Scientist: The target is a bacterial Rieske domain-containing protein: MTEFVKAASVSELQPGSVKEVRINGRTLAICNVAGKCFALDNQCAHRGGPLGQGILDGENIECPWHGWRFDVKTGAVGKSANVKVVTYEVKIEGSDILVAI

The starting nanobody, numbered sequentially along its chain, is: QVQLQESGGGLVQAGGSLRLSCAASAADISDFSMGWYRQAPGKERAAAAAAYIDGRLRAADSVKGRFTISRDNAKNTVYLQMNSLKPEDTAVYYCAAHDVYSGRITYWGQGTQVTVSS

Co-folded model of the target and the binder:
């Protein structure tokens, strides 16, 4: 059963930025792409690097370890359908970024 | 455990340039993917540039074309050349080393303040 949980305030996360957030025992990477927010598992599918510490390049988050790139909308690596990280539904209510867990 | 010391911050006028240095000790930076991060007042710390262990260099969209990361493994030092500085670049800048082989740990420097005045 999913519930929306506050992950961050909108003011904390500027467009083009990403942050790590620990929610209910999970660590997520929250990305702000031109005002729209996306949430992914923080653990890179390659070797577990922290996506929330990576570079956001357009709609891709790039792992700080080896530079694997994940589409923030789908969690997929490049064009590979077989390698992805889990994504989470996000909504904005007032000043809050909420994530469905 | 690698230890990181940033330097080169200070007060600079808009349009100016600064070069930050991150001197590493207790381990060789050739074993790490390196990054520069910044934290503006009231904001989360965010990646500005990366120098991956395989030699690739990247800059975040917000600073692309203005900031250039480089590493000098012989001097065990990482640099951030910052050009065309703007007031919104005002932040504490942190050097980071990502242990991609054995740990799941990011090592952080203490930060250096950059202030860009109009």
């Amino acid at each position: 059963m999913t519930e929306f949980v506050k992950a961050a305030s909108v003011s904390e996360l500027q467009p083009g930025s990403v942050k790590e957030v620990r929610i209910n025992g999970r660590t997520l990477a929250i990305c702000n792409v031109a005002g729209k927010c996306f949430a992914l598992d923080n653990q890179c599918a390659h070797r577990g690097g922290p996506l929330g510490q990576g570079i956001l390049d357009g709609e891709n988050i790039e792992c700080p370890w080896h530079g694997w790139r994940f589409d923030v909308k789908t969690g997929a690596v490049g064009k590979s359908a077989n390698v992805k990280v889990v994504t989470y539904e996000v909504k904005i209510e007032g000043s809050d970024i909420l994530v469905a867990i | 455990q690698v230890q990181l010391q940033e330097s080169g911050g200070g007060l600079v006028q808009a349009g100016g340039s600064l070069r930050l240095s991150c001197a590493a000790s207790a381990a060789d930076i050739s074993d790490f993917s390196m990054g520069w991060y910044r934290q503006a007042p009231g904001k989360e710390r965010a990646a500005a540039a990366a120098a991956y262990i395989d030699g690739r260099l990247r800059a975040a969209d917000s600073v692309k074309g203005r900031f250039t990361i480089s590493r000098d493994n012989a001097k065990n030092t990482v640099y951030l050349q910052m050009n065309s500085l703007k007031p919104e670049d005002t932040a504490v800048y942190y050097c980071a080393a990502h242990d991609v082989y054995s740990g799941r740990i990011t090592y952080w420097g203490q930060g250096t303040q950059v202030t860009v005045s109009s």

Colleague: Every structure and outcome here is a computed prediction, with nothing measured.

Scientist: The binder's Arg104, in CDR3, rests against the target's Trp65. After R104F, is predicted binding up, down or flat?

Colleague: Flat, so the starting design remains the baseline. Phe104 also lies against Trp65, which suggests that this contact doesn't need a positive charge.

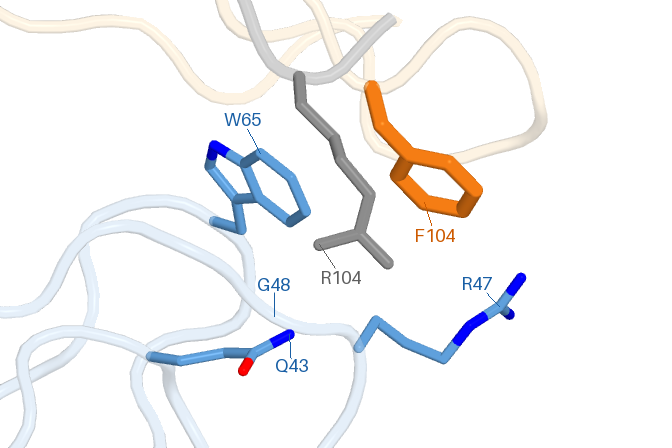
R104F near the target's Arg47 and Trp65, with the old side chain gray, the new one orange and target residues blue. These views use one predicted model apiece and draw its polar contacts as dashes; the text goes by what most predictions agree on, which may be fewer bonds.

Scientist: In CDR2, Tyr52 hydrogen-bonds to the target's Glu62 and Cys63 backbone, and packs against Glu62 and the Pro64 to Gly67 loop. Does Y52F lower predicted binding?

Colleague: Yes, it goes down. Phe52 still touches Glu62, Pro64 and Gly67, but loses the hydrogen bonds and the packing with Trp65 and His66. A bulky ring may fit poorly here without a hydroxyl to anchor it.

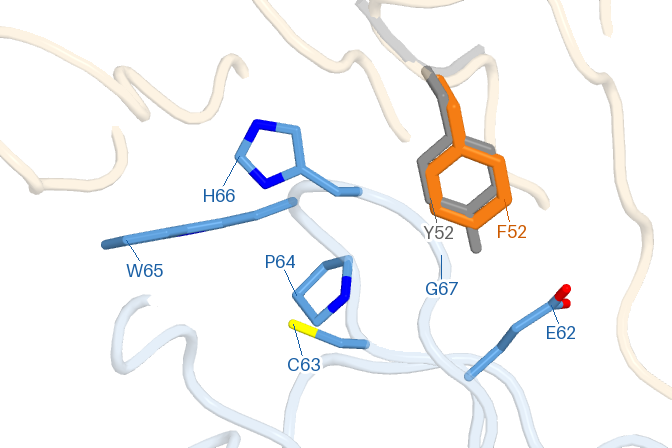
Y52F beside the target's Glu62 to Gly67 stretch.

Scientist: Suppose I'm considering ordering Y52K, which replaces that same tyrosine. Is it predicted to bind better or worse?

Colleague: Far worse. Lys52 forms a salt bridge with the target's Glu62 and bonds to the Cys63 backbone, but no longer packs against Pro64 through Gly67. Pairing charges apparently can't replace nonpolar contact with that loop.

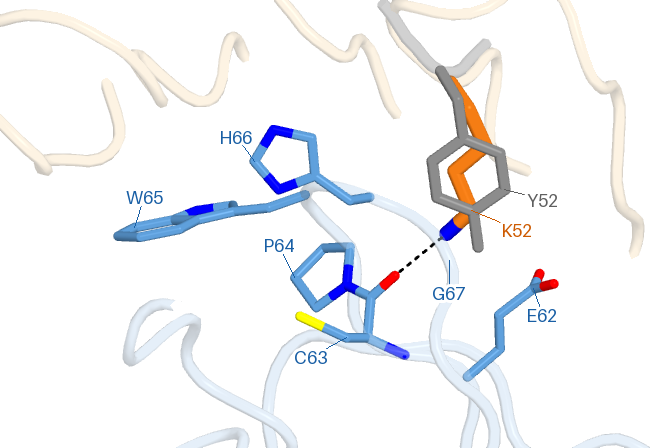
Y52K with the target's Glu62, Cys63 and Pro64 to Gly67 loop.

Scientist: Arg58, also in CDR2, forms salt bridges with the target's Asp57 and Glu62, though it lies near the target's Arg69. Is R58Y expected to increase affinity?

Colleague: No, a large decrease is expected, and the candidate has no reliable bound arrangement. A neutral tyrosine can't form salt bridges, so the likely cost is losing the partner for that acidic patch.

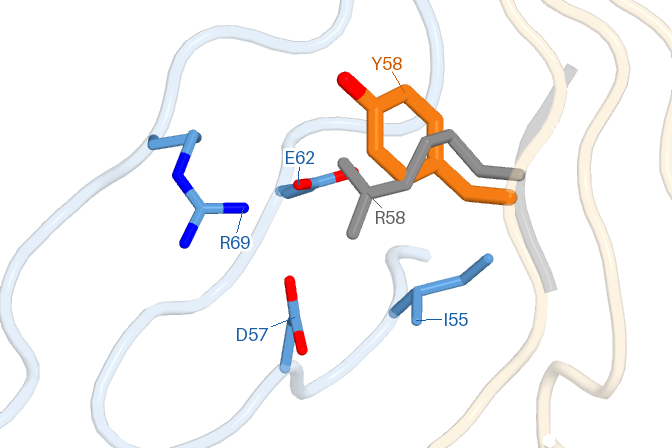
R58Y near the target's Ile55, Asp57, Glu62 and Arg69.

Scientist: His98 in CDR3 touches the target's Gln53, Pro64 and Trp65. Would H98F be predicted to bind better or worse than the baseline?

Colleague: About the same, so it isn't kept. Phe98 holds on to Pro64 and Trp65 while losing Gln53. Either ring seems able to cover that nonpolar surface.

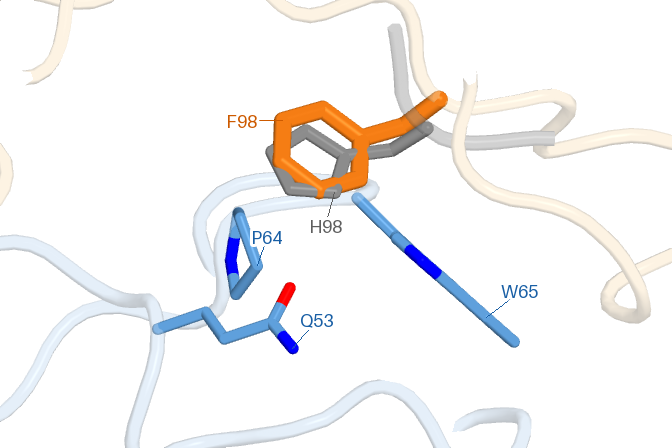
H98F among the target's Gln53, Pro64 and Trp65.

Scientist: Take F32Y+A50V+R104G. Phe32 in CDR1 has no lasting target contact, Ala50 in CDR2 just grazes the target's Ile55, and Arg104 leans on Trp65. Is predicted binding up, down or flat?

Colleague: Up, and this becomes the baseline. Val50 packs against Ile55, Tyr32 makes no stable contact, and Gly104 hardly reaches Trp65. The binder's Ser33 also moves its hydrogen bond from the Trp65 backbone to that of Pro64. Fuller hydrophobic packing by valine is plausible, but this candidate alone can't assign the credit.

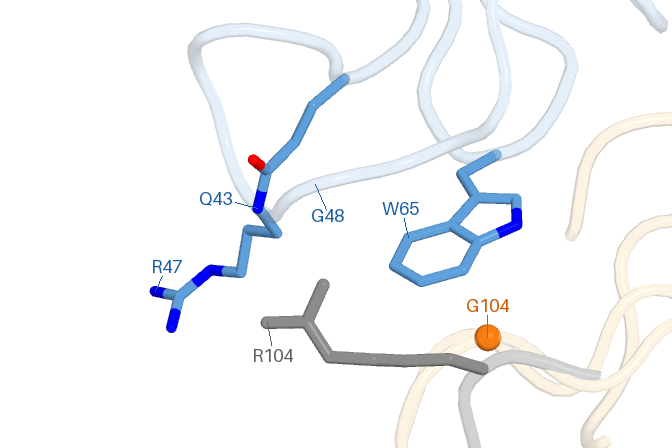
R104G near the target's Gln43, Arg47, Gly48 and Trp65.

Scientist: Ser33 in CDR1 now bonds to the target's Pro64 backbone and touches Trp65, Val50 meets Ile55, and Val100 in CDR3 lies against Trp65 and His66. Does S33T+V50A+V100P reduce predicted binding?

Colleague: Yes, it falls. Thr33 bonds to the Trp65 backbone instead and loses the packing, while Ala50 and Pro100 keep their predecessors' partners. The smaller side chain at 50 may contribute, but the changes aren't separated here.

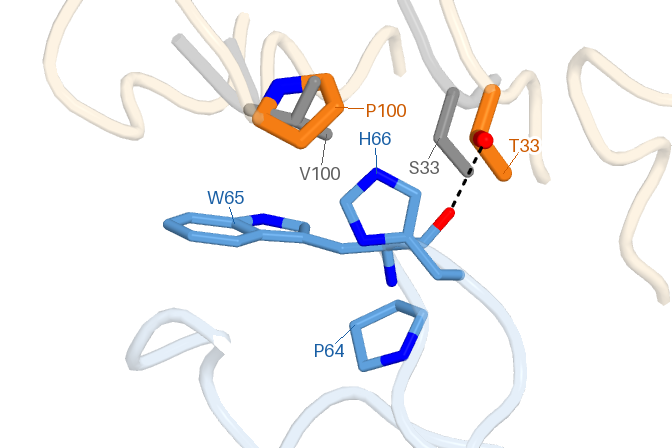
V100P and S33T beside the target's Pro64, Trp65 and His66.

Scientist: Y52T+R58Y+H98P replaces the binder's tyrosine on the target's Glu62 to Gly67 stretch, its arginine pairing with Asp57 and Glu62, and its histidine on Gln53, Pro64 and Trp65. Before I order it, is the prediction better or worse?

Colleague: Much worse, with no dependable placement on the target. R58Y was already damaging alone, so this says little about threonine or proline.

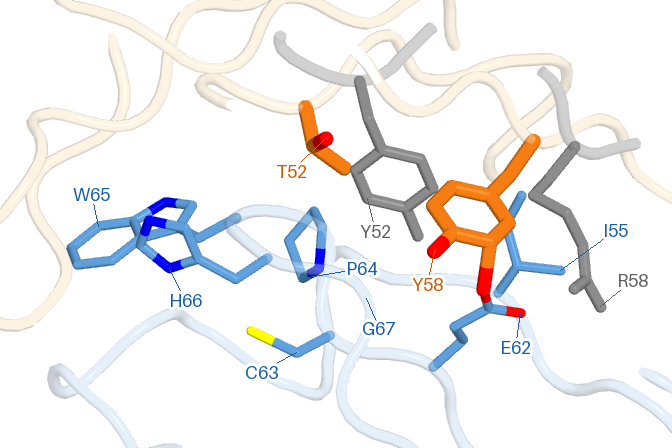
Y52T and R58Y near the target's Ile55 and Glu62 to Gly67 stretch.

Scientist: Thr106 in CDR3 hydrogen-bonds to the target's Gln53. Should we expect higher affinity from T106R?

Colleague: No, a decrease is expected. Arg106 keeps a hydrogen bond to Gln53 and adds packing, so the contacts don't explain the drop. Perhaps a long, flexible, charged side chain is costly to hold there.

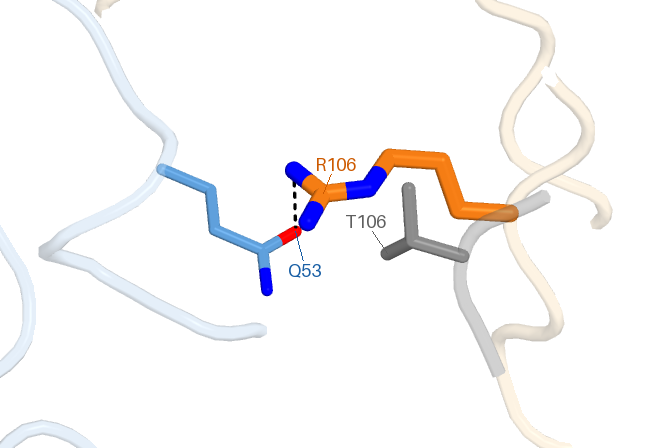
T106R next to the target's Gln53.

Scientist: Back to the binder's Ser33, which bonds to the target's Pro64 backbone and touches Trp65. How would S33D compare with the baseline in predicted binding?

Colleague: Far worse, and no convincing complex emerges. Serine's hydroxyl can donate a hydrogen bond to a backbone carbonyl. Charged aspartate can't, and is probably costly to bury beside proline and tryptophan.

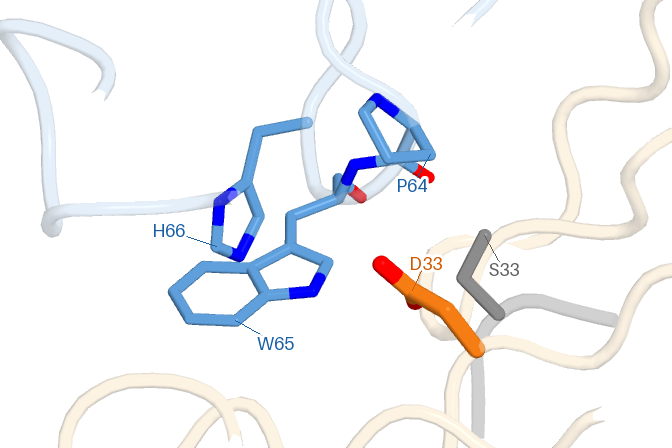
S33D by the target's Pro64, Trp65 and His66.

Scientist: Ile105 in CDR3 makes no persistent contact with the target. With I105K, is predicted binding up, down or flat?

Colleague: Up, so Lys105 joins the baseline. It makes no persistent contact either, leaving the gain unexplained by the interface. An effect on the loop's shape or the binder's overall charge is possible, but speculative.

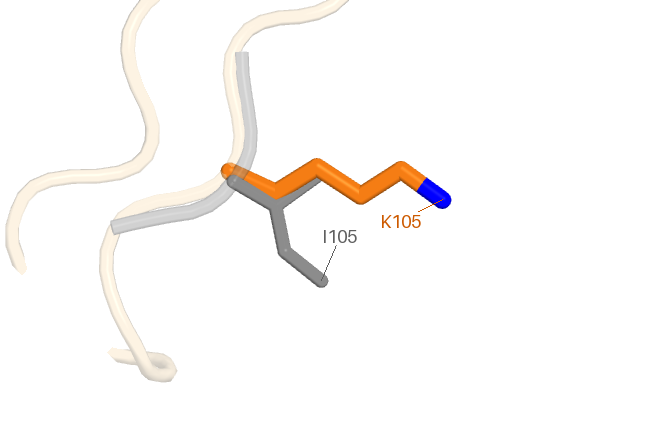
I105K, with no target residue close enough to be drawn.

Scientist: In this baseline, Ser33 still bonds to the target's Pro64 backbone. Does predicted binding go down with S33F?

Colleague: Yes, sharply. Phe33 packs against Trp65 but can't make that bond. Farther off, the binder's Asp61 loses its bond to the target's Gly58 backbone, and the binder's Lys64 its salt bridge to Asp57. The ring may be too large, nudging the binder out of position.

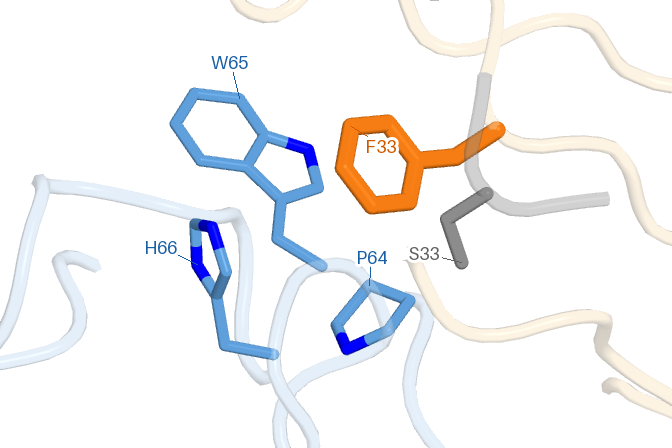
S33F beside the target's Pro64, Trp65 and His66.

Scientist: The binder's Arg58 now pairs with the target's Glu62, His98 touches Gln53, Pro64 and Trp65, and Val100 covers Trp65 and His66. If I order R58I+H98M+V100F, should I expect better or worse binding?

Colleague: The prediction is much worse. Ile58 touches Ile55, Asp57 and Glu62 but forms no salt bridge, although the binder's Arg56 picks one up with Glu62. Met98 loses Gln53, and Phe100 keeps valine's partners. A hydrophobic side chain against acidic residues is a likely problem, consistent with R58Y, though it isn't isolated.

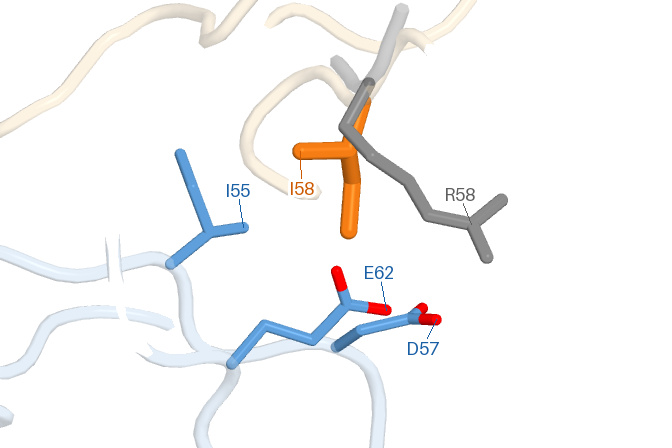
R58I near the target's Ile55, Asp57 and Glu62.

Scientist: What about changing only Val100, which lies against the target's Trp65 and His66? Is V100M expected to raise affinity?

Colleague: No real change is expected, and valine stays. Met100 touches the same residues, so the extra length seems to find nothing useful.

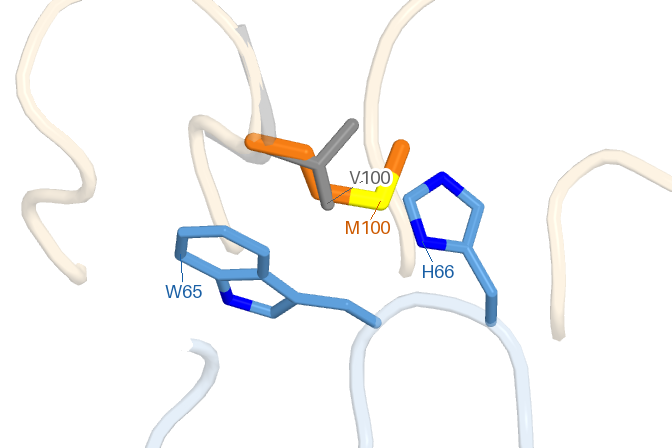
V100M against the target's Trp65 and His66.

Scientist: T106I replaces the binder's threonine that hydrogen-bonds to the target's Gln53. Would predicted binding be better or worse than the baseline's?

Colleague: Worse. Ile106 packs against Gln53 but has no hydroxyl to bond with it. Since arginine kept a bond and also fared worse, the position seems to favor a side chain that is both small and polar.

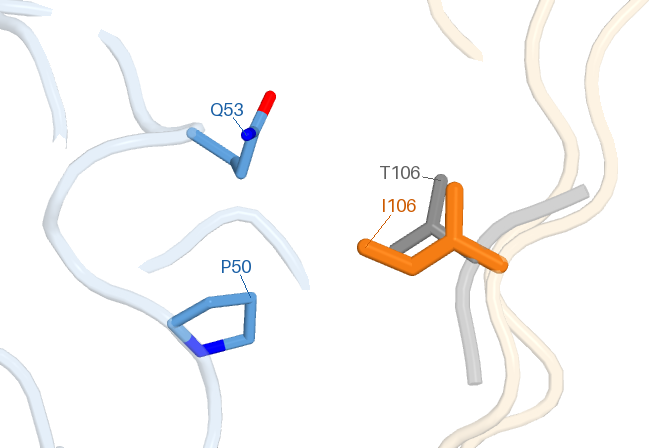
T106I near the target's Pro50 and Gln53.

Scientist: S33R+H98R+T106Q replaces the binder's serine on the target's Pro64 backbone, its histidine on Gln53, Pro64 and Trp65, and its threonine on Gln53. Is predicted binding up, down or flat?

Colleague: Far down, with no trustworthy binding arrangement. Long, charged arginines may crowd the surface around Pro64 and Trp65. That fits the other results for larger residues at 33, but no single change can be blamed.

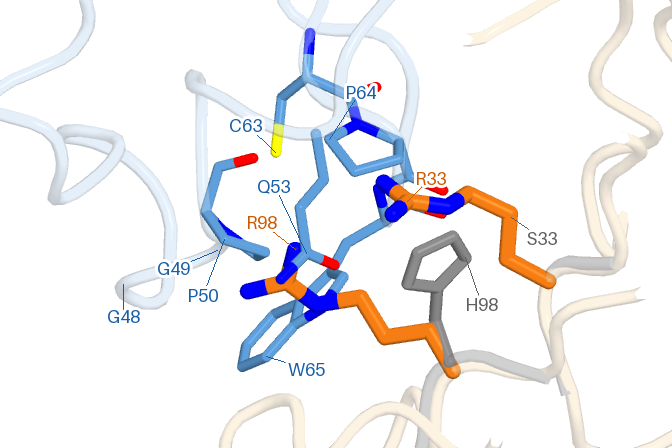
H98R and S33R, laid onto the earlier design's pose, near the target's Pro50, Gln53, Pro64 and Trp65.

Scientist: Arg56 in CDR2 hydrogen-bonds to the target's His66 backbone, Arg58 pairs with Glu62, and Val100 touches Trp65 and His66. Does R56S+R58Y+V100I weaken predicted binding?

Colleague: Yes, greatly, and the binder's placement is again uncertain. Both arginines near the target's acidic patch are gone. R58Y could account for this alone, so the effects of Ser56 and Ile100 remain unknown.

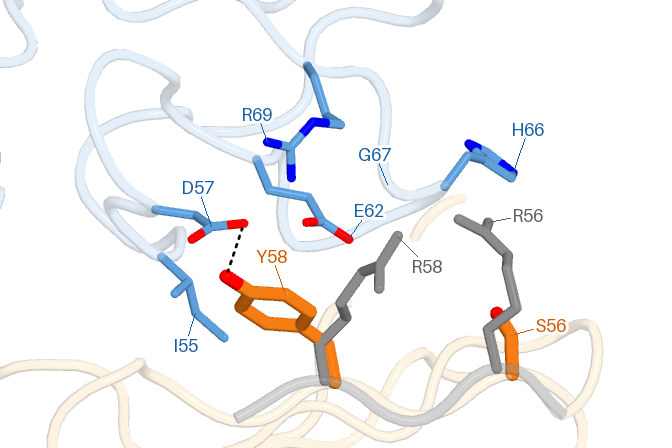
R58Y and R56S near the target's Asp57, Glu62, His66 and Arg69.

Scientist: I might order V50A by itself. The binder's Val50 sits against the target's Ile55. Is alanine predicted to be better or worse?

Colleague: Worse. Ala50 still reaches Ile55, but the binder's Ser33 switches its bond from the Pro64 backbone back to Trp65. This isolates a benefit from valine, probably through filling the space beside Ile55, and suggests it contributed to the gain from F32Y+A50V+R104G.

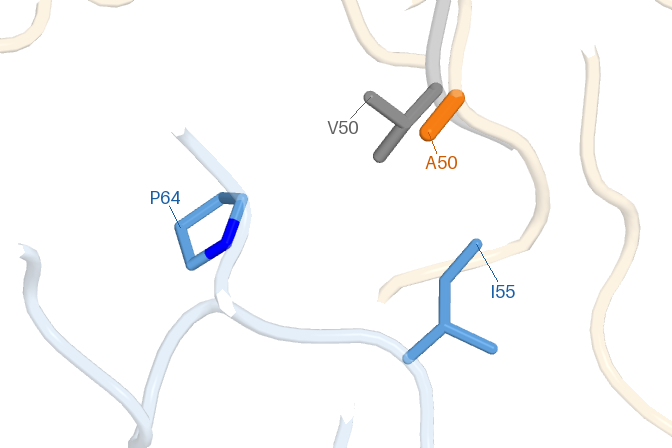
V50A beside the target's Ile55 and Pro64.

Scientist: The binder's Tyr52 still bonds to the target's Glu62 and Cys63 backbone and packs along Pro64 to Gly67. Is Y52L expected to increase affinity?

Colleague: Yes, an increase is expected, and it becomes the baseline. Leu52 gives up the hydrogen bonds and packs against just Pro64 and Gly67. The binder's Val50 now reaches Pro64, while its Ile53 forms a backbone-to-backbone hydrogen bond with Trp65 and touches His66. The binder's Asp61 and Lys64 do lose their bonds to the target's Gly58 and Asp57. Compact, nonpolar leucine may let CDR2 settle closer to the loop, which neither phenylalanine nor lysine achieved on the starting design.

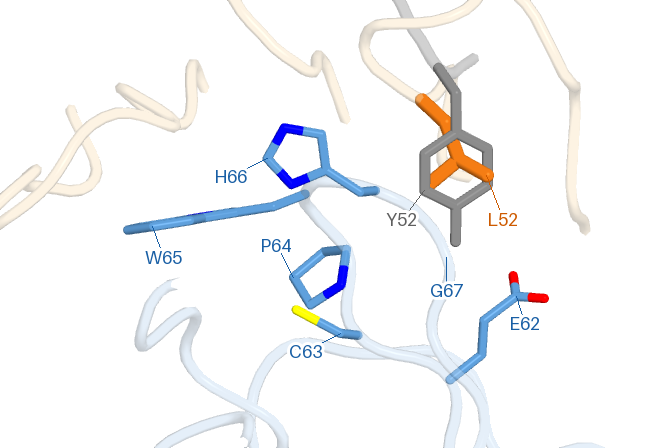
Y52L beside the target's Glu62 to Gly67 stretch.

Scientist: Which design comes out best overall?

Colleague: The one carrying F32Y+A50V+Y52L+R104G+I105K. It is predicted to bind far better than the start, with a confidently modelled interface: QVQLQESGGGLVQAGGSLRLSCAASAADISDYSMGWYRQAPGKERAAAAVALIDGRLRAADSVKGRFTISRDNAKNTVYLQMNSLKPEDTAVYYCAAHDVYSGGKTYWGQGTQVTVSS

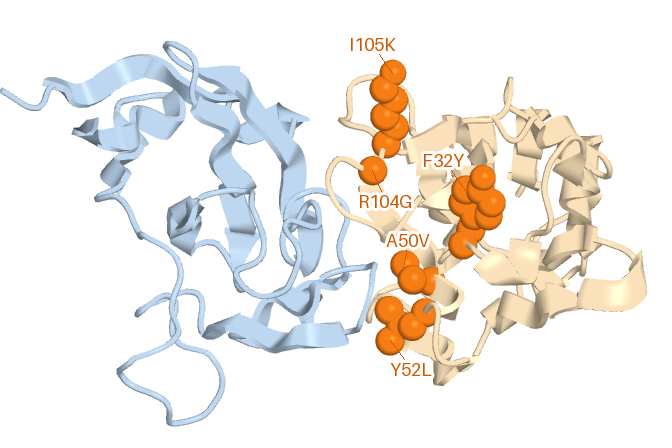
The whole final complex, with the target pale blue, the binder pale orange and side chains that differ from the start as orange spheres.

Scientist: So what does this target want from a binder?

Colleague: The predictions favor close, mostly nonpolar packing around the target's Ile55 and its Pro64 to Gly67 loop. On the binder, that means valine at 50 and leucine at 52, with Ile53 bonding backbone to backbone. Positions 98 and 100 cover Trp65 and allow some freedom, tolerating phenylalanine and methionine respectively.

They also favor specific polar partners: a small, neutral serine at 33 for the Pro64 backbone, arginine at 58 for Glu62, and threonine at 106 for Gln53. Lysine at 105 is favored without a clear reason. The binder's Arg56 bonds to the His66 backbone, and its framework adds Tyr37 on Gln53, Lys43 on Ser11 and Gln14, Glu44 on Glu12 and Lys19, and Ala47 on Ile55, though none of these is tested alone.

The predictions argue against bulk or charge at 33, shrinking 50 to alanine, phenylalanine or lysine at 52, removing the positive charge at 58, and arginine or isoleucine at 106.